# Nanobody design against a Gordonia DUF3168 domain-containing protein

Target: MANFVWTFPDAEDLVCSYLNPLCPNNVRPEMDNSAGLPFVLIRCIAAGNDGVTDYASVQVDFFHNNRSSANDLAQQGHSLMVDIKSAPISVNGQLVSIDRFQVIQRPIWMPYDDENLKRFVGRYQLDTRICVL

Starting nanobody (both chains are numbered sequentially): QVQLQESGGGLVQAGGSLRLSCAASGNTFTIYTMGWYRQAPGKEREFVASIYRGGITLYADSVKGRFTISRDNAKNTVYLQMNSLKPEDTAVYYCAVYLLELTDYRYNDYYWGQGTQVTVSS

Predicted structure:
């Protein structure tokens, strides 16, 4: 055990997997205008670690074709995010522990360059580590 | 792996009710959502309802107000209460679960039950 190398899960992959059932195959770390709506964009906007715990700030953009539907999507996504610590997540057969979760910004309306895409944006802090069994 | 056991299907007159159940067993630790899809003859499988571990529910527009999904996390069992049934609801209903497992080659997995027939007569 002294020679184990710990790897931290990618925060974007974690959140993409966690939110995927909200709009299957349309929760992604890269914008894809051809993928259709609803669409959720996940971006890690700050990252660091202390050798034991990975620290990540994650932005979540909720897209729909009208503001009301985008807001409804964002409210559903936010409700899921605030429950993320209770989710039993496995990465390559290893359990992931989300030690700390914080809402940096509740989803708020933020216009997007494409006026046909209505967007709400939330921001979250995740502190994770891999559990050994 | 996960095994799904569906029950509660059958024949019912229009306007009647049925309750479907689906119990998950095996490696259920990473089950995140449970839900129901249906497939009528000659049609594609379509979403009916799903419920997240925390209790958030989603419904297809065609069943809103008539169907209610619920789950018992302690039993890993999902229920679909179907009221005011119509002939258009006739289909094989499939239980589905979504697991939060990531691998280098697979992102996420849905597991499917074998299906239970629901027939609504006029």
């Amino acid at each position: 055990m002294a020679n184990f190398v710990w790897t931290f899960p990618d925060a974007e992959d974690l959140v993409c997997s966690y939110l995927n059932p909200l709009c299957p195959n349309n929760v992604r770390p890269e914008m894809d205008n051809s993928a259709g709506l609803p669409f959720v964009l996940i971006r890690c906007i700050a990252a660091g670690n202390d050798g034991v715990t990975d620290y990540a700030s994650v932005q979540v953009d909720f897209f729909h074709n009208n503001r009301s539907s985008a807001n409804d999507l964002a409210q559903q996504g936010h409700s899921l995010m605030v429950d993320i610590k209770s989710a039993p997540i496995s990465v390559n057969g290893q359990l992931v522990s989300i030690d700390r979760f914080q809402v940096i910004q509740r989803p708020i309306w933020m216009p997007y360059d494409d006026e046909n895409l209505k967007r709400f944006v939330g921001r979250y802090q995740l502190d994770t580590r891999i559990c050994v069994l | 792996q996960v095994q799904l056991q569906e029950s509660g299907g059958g024949l019912v007159q229009a306007g009647g009710s049925l309750r479907l159940s689906c119990a998950a067993s095996g490696n259920t630790f990473t089950i995140y959502t449970m839900g129901w899809y249906r497939q009528a003859p000659g049609k594609e499988r379509e979403f009916v309802a799903s419920i997240y571990r925390g209790g958030i529910t989603l419904y297809a527009d065609s069943v809103k107000g008539r169907f209610t999904i619920s789950r018992d996390n302690a039993k890993n069992t999902v229920y679909l209460q179907m009221n005011s049934l119509k002939p258009e609801d006739t289909a094989v209903y499939y239980c589905a679960v979504y697991l939060l497992e990531l691998t280098d080659y697979r992102y996420n997995d849905y597991y499917w039950g074998q299906g239970t027939q629901v027939t609504v007569s006029s």

All structures and binding outcomes here are predicted by computation, not measured.

## CDR3 along the target's helix and loop

The first variant changes binder Tyr98 to Leu and Leu100 to Asn in CDR3. Tyr98 hydrogen-bonds to the backbone of target Ser17 and rests on Asn20 and Pro21, while Leu100 lies against target Tyr18 and Ile89. The predicted binding verdict is worse, so the starting design remains the parent sequence. No reliable pose emerges; losing a hydrogen bond and putting an amide in a hydrophobic site could each contribute.

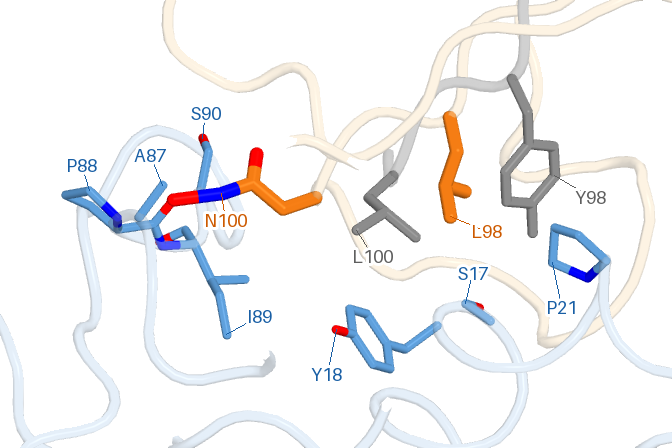
Tyr98 to Leu and Leu100 to Asn near target Ser17, Tyr18 and Ile89, with old side chains gray, new ones orange and target residues blue. In every panel, a dashed line is a polar contact in that particular model; the text counts only contacts that most of the models share.

Next come Tyr52 to Ala in CDR2, Leu100 to Gly and Leu102 to Ala. Tyr52 covers target Pro21 and Leu80, and the leucines contact target residues including Tyr18, Ile89 and Val91. Predicted affinity is compromised, and the mutations are dropped. The complex cannot be modelled with confidence, plausibly because so much nonpolar surface is gone.

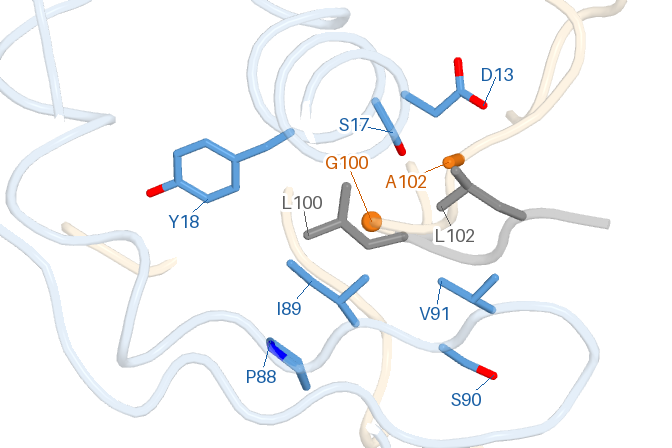
Leu100 to Gly and Leu102 to Ala, overlaid on the parent's pose, near target Tyr18, Ile89 and Val91.

## Aromatic residues around target Pro21 and Pro88

Another variant combines Phe29 to Trp and Tyr32 to Phe in CDR1 with Gly54 to Thr in CDR2. Phe29 contacts target Pro88 and Leu95, Tyr32 contacts target Tyr18 and Pro21, and Gly54 grazes target Asp83. Carrying these, the binder is predicted to interact more weakly than the parent sequence, which stays. With the pose uncertain, contacts cannot explain the loss.

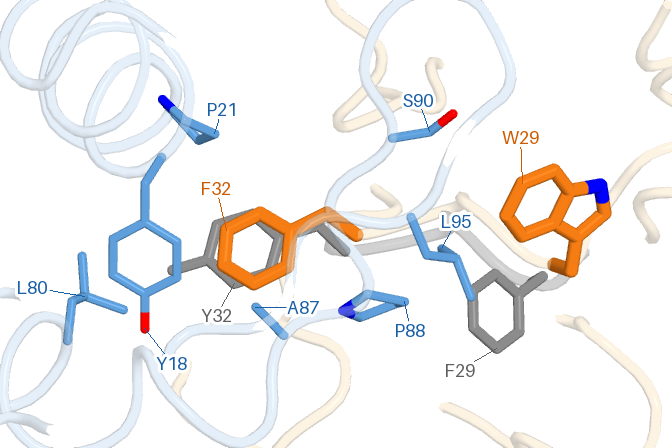
Phe29 to Trp and Tyr32 to Phe near target Tyr18, Pro21, Pro88 and Leu95.

Tyr32 to Phe returns with Tyr98 to Pro and Tyr107 to Met. The first two tyrosines both touch target Pro21, while Tyr107 in CDR3 only brushes target Asp13 and Ser17. This variant is a weaker predicted binder and is set aside. Its placement is unresolved. Proline cannot supply Tyr98's hydrogen bond and may distort CDR3, though Phe32, shared with the previous variant, is also suspect.

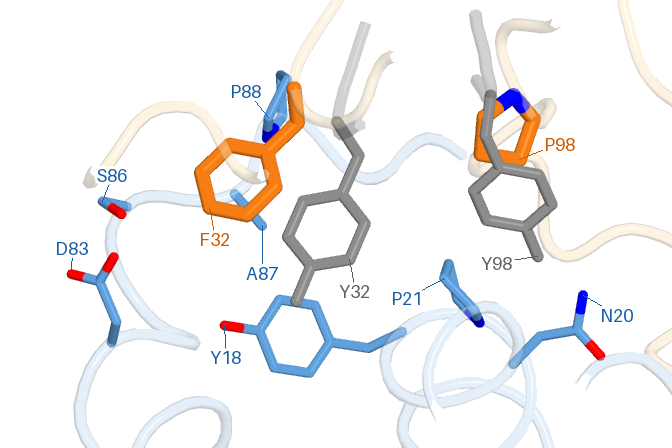
Tyr32 to Phe and Tyr98 to Pro near target Tyr18, Asn20 and Pro21.

Phe29 to Ser is paired with Tyr52 to Phe. Phe29 sits on target Pro88 and Leu95, and Tyr52 hydrogen-bonds to the backbone of target Leu22 besides covering Pro21 and Leu80. Predicted affinity turns out far higher, and this becomes the parent sequence. Ser29 only skims Pro88, and Phe52 keeps the nonpolar contacts without the hydrogen bond. Binder Tyr32 now bonds to the backbone of target Tyr18 and Leu100 reaches Pro88, although Asp104 loses a bond to target Asn92. The loops may be seating more closely, but neither mutation can be credited alone.

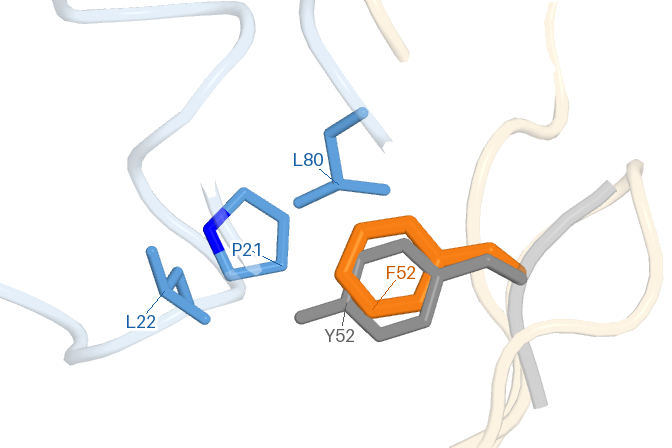
Tyr52 to Phe near target Pro21, Leu22 and Leu80.

## The CDR3 tip and the flanking contacts

Leu102 to Phe alters a residue touching target Pro9, Leu14, Ser17 and Val91, whose backbone pairs with target Ser90 and Asn92. With Phe installed, the binder is expected to be about equivalent, so Leu stays. Phe keeps those contacts and adds target Ile89, suggesting that either hydrophobic side chain fills the site adequately.

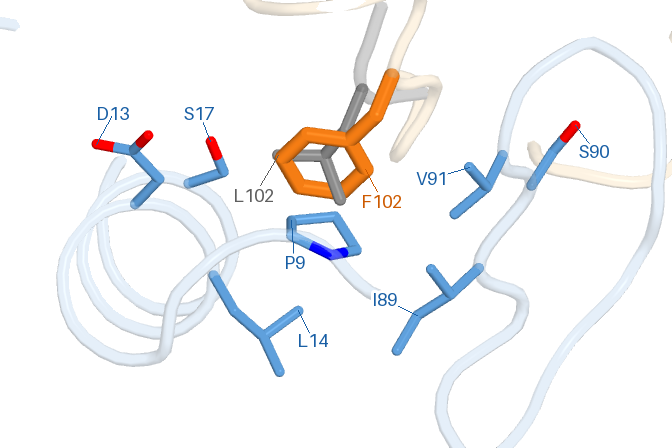
Leu102 to Phe near target Pro9, Leu14, Ile89 and Val91.

Tyr98 to Glu comes with Tyr107 to Phe. Tyr98 holds the backbone of target Ser17 and lies on Asn20 and Pro21, whereas Tyr107 scarcely meets Ser17. The predicted verdict is far worse, and both mutations are discarded. Glu98 loses the hydrogen bond and most of the packing, Phe107 makes no lasting contact, and Leu100 leaves target Pro88. New bonds from binder Glu101 to the backbone of target Asn92 and Gly93 do not compensate. Losing the Tyr98 ring and hydroxyl is the likelier cause.

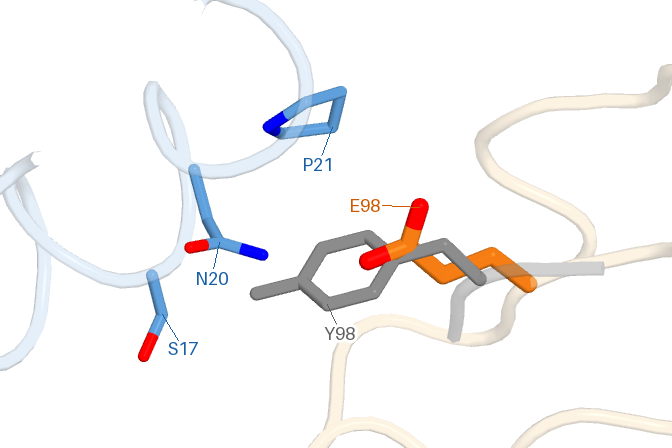
Tyr98 to Glu near target Ser17, Asn20 and Pro21.

Thr30 to Pro changes a CDR1 residue that lightly touches target Pro88, Ser90 and Leu95. Predicted affinity is essentially unaltered, so Thr stays. Pro30 settles against Pro88 and Leu95 and binder Tyr32 gains Pro88, but Leu102 loses target Ser17, which may offset the gain.

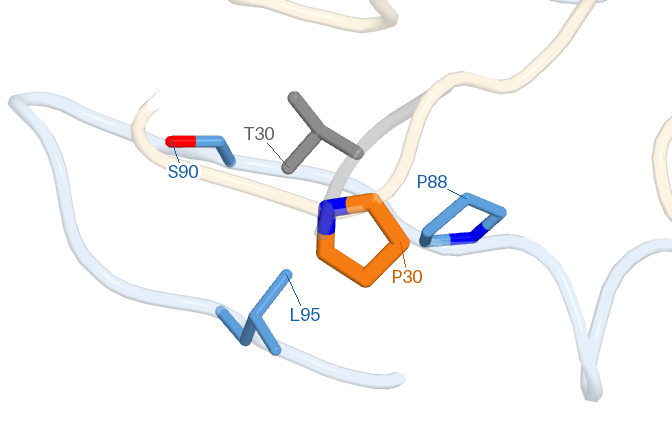
Thr30 to Pro near target Pro88, Ser90 and Leu95.

Ile31 to Val in CDR1 accompanies Phe52 to Val. Ile31 grazes target Pro88, and Phe52 spans target Pro21 and Leu80. The modelled interaction is weaker than that of the parent sequence, which is kept. Val31 behaves like Ile, but Val52 reaches only Leu80. Although binder Leu58 picks up Pro21 and Tyr110 bonds to target Asn20, valine seems too short to replace the ring.

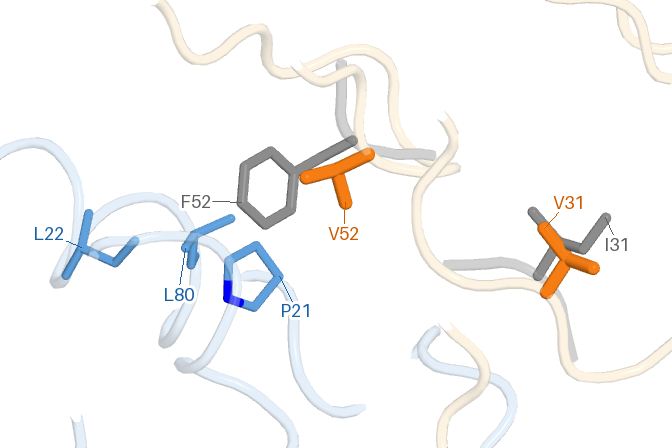
Ile31 to Val and Phe52 to Val, with target Pro21, Leu22 and Leu80.

Tyr98 to Ile and Leu102 to Ser replace the residue bonded to target Ser17 and the one nestled against target Leu14 and Val91. The variant is predicted to be a far weaker binder and is dropped. No dependable pose is found. Ile cannot make the side-chain hydrogen bond and Ser offers little hydrophobic surface, so either could be responsible.

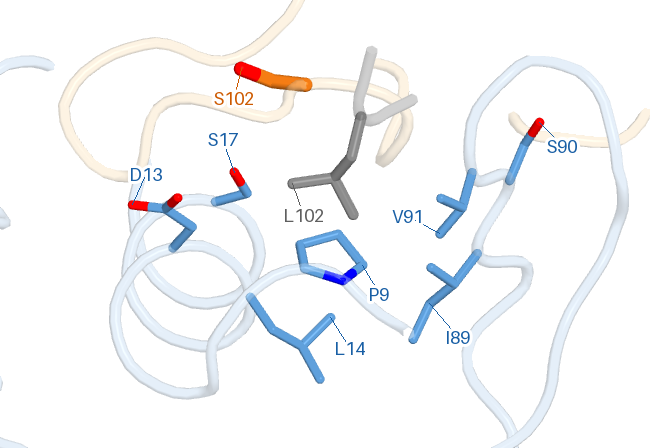
Leu102 to Ser, overlaid on the parent's pose, near target Pro9, Leu14 and Val91.

## Around target Tyr18 and Pro88

Tyr32 to Arg replaces a ring that hydrogen-bonds to target Tyr18 and lies against both it and Pro21. Predicted affinity turns out far lower, so Tyr stays. Arg32 touches Tyr18 and Ala87 but loses the hydrogen bonding and Pro21, while binder Arg53 and Leu100 both leave target Pro88. A flexible, charged side chain appears ill-suited to this largely nonpolar site.

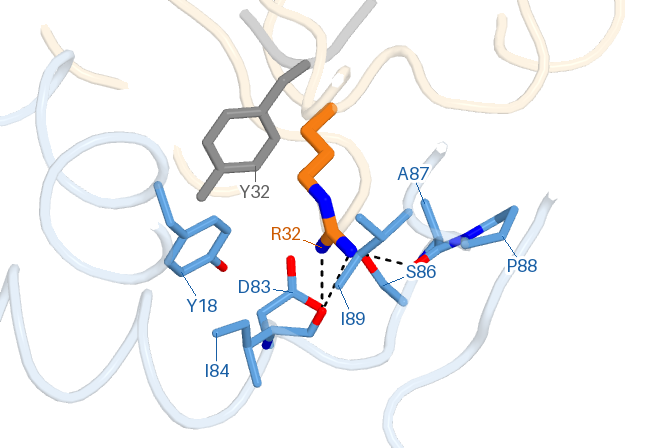
Tyr32 to Arg near target Tyr18, Ala87 and Pro88.

In CDR2, Arg53 to Tyr is combined with Gly54 to Ser. Arg53 leans on target Pro88, and Gly54 has no persistent contact. With both installed, the binder is expected to be roughly equivalent, and neither is kept. Tyr53 retains Pro88 and Ser54 brushes target Asp83, while binder Leu100 loses Pro88. Little new interface seems to form.

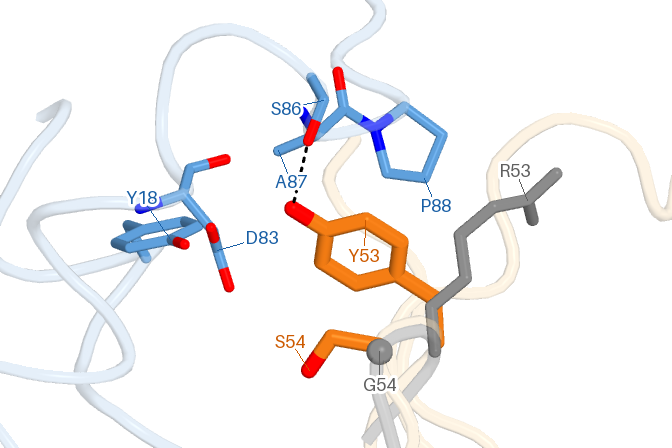
Arg53 to Tyr and Gly54 to Ser near target Asp83 and Pro88.

Arg53 to Trp puts a larger ring at the same contact with target Pro88. The predicted verdict is steady, and Arg remains. Trp53 extends over target Ser86 and Ala87 as well, but binder Leu100 again loses Pro88, perhaps cancelling any benefit.

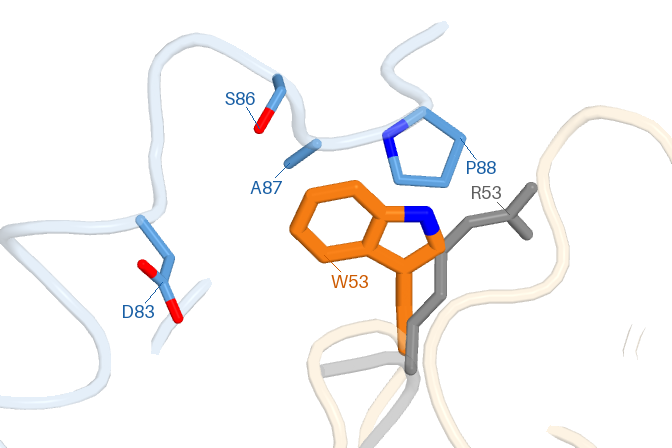
Arg53 to Trp near target Ser86, Ala87 and Pro88.

Tyr32 to Pro and Leu100 to Val change two neighbors of target Tyr18; Tyr32 also touches target Pro21, and Leu100 touches Pro88 and Ile89. Predicted affinity is severely compromised, and the pair is rejected. The pose is unreliable. Both replacements are shorter and may leave Tyr18 poorly covered, but their effects cannot be separated.

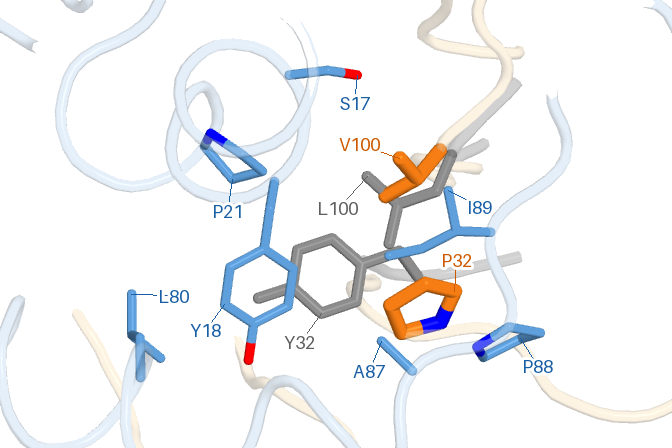
Tyr32 to Pro and Leu100 to Val near target Tyr18, Pro21 and Ile89.

## Contacts across the three CDRs

Thr33 to Val, Leu102 to Phe and Tyr107 to Arg are made together. Thr33 in CDR1 touches target Pro21, Leu102 sits among target Pro9, Leu14, Ser17 and Val91, and Tyr107 grazes Ser17. The binder's predicted interaction is stronger, making this the parent sequence. Val33 keeps Pro21, Phe102 trades Val91 for Ile89, Arg107 has no stable contact, and Tyr32 gains target Pro88. Valine may suit the nonpolar proline ring better than threonine does. Since Phe102 alone was neutral, the gain probably involves the other mutations or the combination.

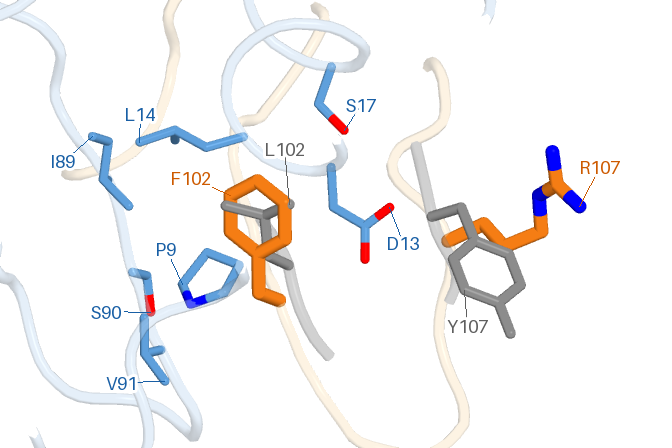
Leu102 to Phe and Tyr107 to Arg, with target Pro9, Leu14, Ser17 and Ile89.

Arg53 to Trp is tried on this background, where Arg53 still rests on target Pro88. The variant is about the same as the parent sequence in predicted binding and is not kept. Trp53 holds Pro88 and hydrogen-bonds to the backbone of target Ser86, which apparently adds little.

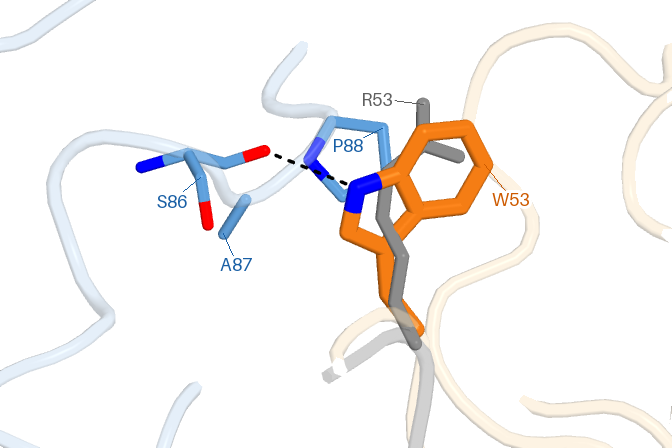
Arg53 to Trp near target Ser86 and Pro88.

Thr30 to Pro is also revisited, with Thr30 now lying against target Ser90. Predicted affinity turns out higher, and Pro30 joins the parent sequence. It contacts target Pro88 and Leu95, and binder Tyr110 gains target Pro24. Proline may suit this nonpolar patch and stiffen CDR1, but its earlier neutral result suggests that the benefit depends on the surrounding sequence.

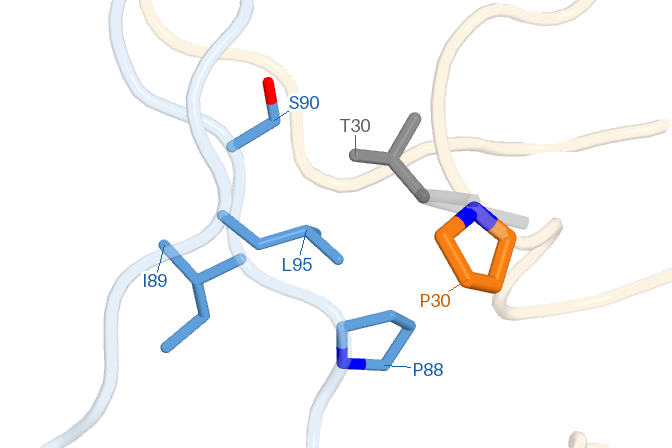
Thr30 to Pro near target Pro88, Ser90 and Leu95.

Ile56 to Phe changes a CDR2 residue resting on target Ser79 and Leu80. With Phe installed, the binder is expected to be about equivalent, so Ile stays. The ring keeps Leu80 and swaps Ser79 for Gln76, apparently an even exchange.

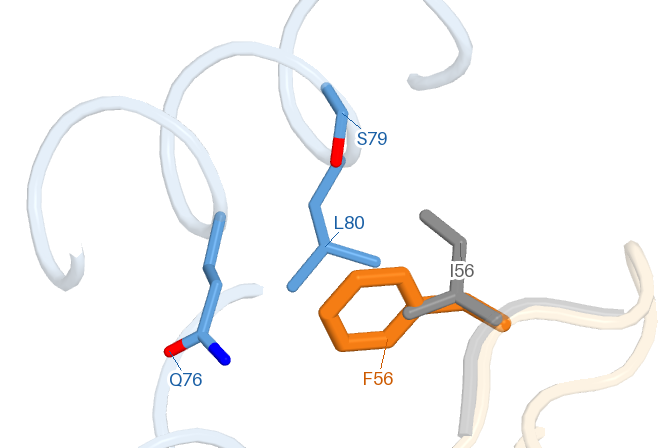
Ile56 to Phe near target Gln76, Ser79 and Leu80.

## What this target wants from a binder

The best design carries Phe29 to Ser, Thr30 to Pro, Thr33 to Val, Tyr52 to Phe, Leu102 to Phe and Tyr107 to Arg. It is predicted to bind far better than the start, with a confidently modelled interface.

Final sequence: QVQLQESGGGLVQAGGSLRLSCAASGNTSPIYVMGWYRQAPGKEREFVASIFRGGITLYADSVKGRFTISRDNAKNTVYLQMNSLKPEDTAVYYCAVYLLEFTDYRRNDYYWGQGTQVTVSS

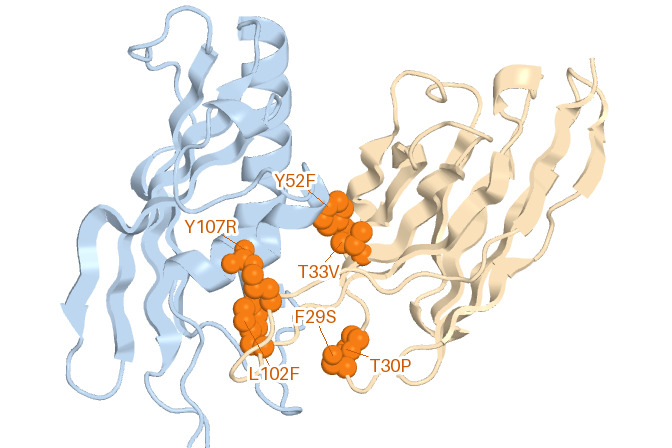
The final complex, with the target pale blue, the binder pale orange and side chains that differ from the start as orange spheres.

The predictions favor tyrosines at binder positions 32 and 98, where the rings lie against target Pro21 and the side chains hydrogen-bond to the backbone of target Tyr18 and Ser17. In CDR3 they favor Leu100 against target Tyr18 and Ile89, and Leu or Phe at 102 against target Pro9 and Leu14, with the backbone paired to target Ser90 and Asn92.

Around this core, they favor Phe52 across target Pro21 and Leu80, Val33 beside Pro21, and Ser29 with Pro30 near target Pro88, although Ser29, Val33 and Phe52 each arrived with other mutations. Binder positions 53 and 56 tolerate aromatic replacements without predicted gain.

The predictions argue against replacing either core tyrosine, especially with a charged residue, and against small or polar side chains at 100 and 102 or small ones at 52. Only the loss with Tyr32 to Arg was isolated; the other warnings rest on combined mutations.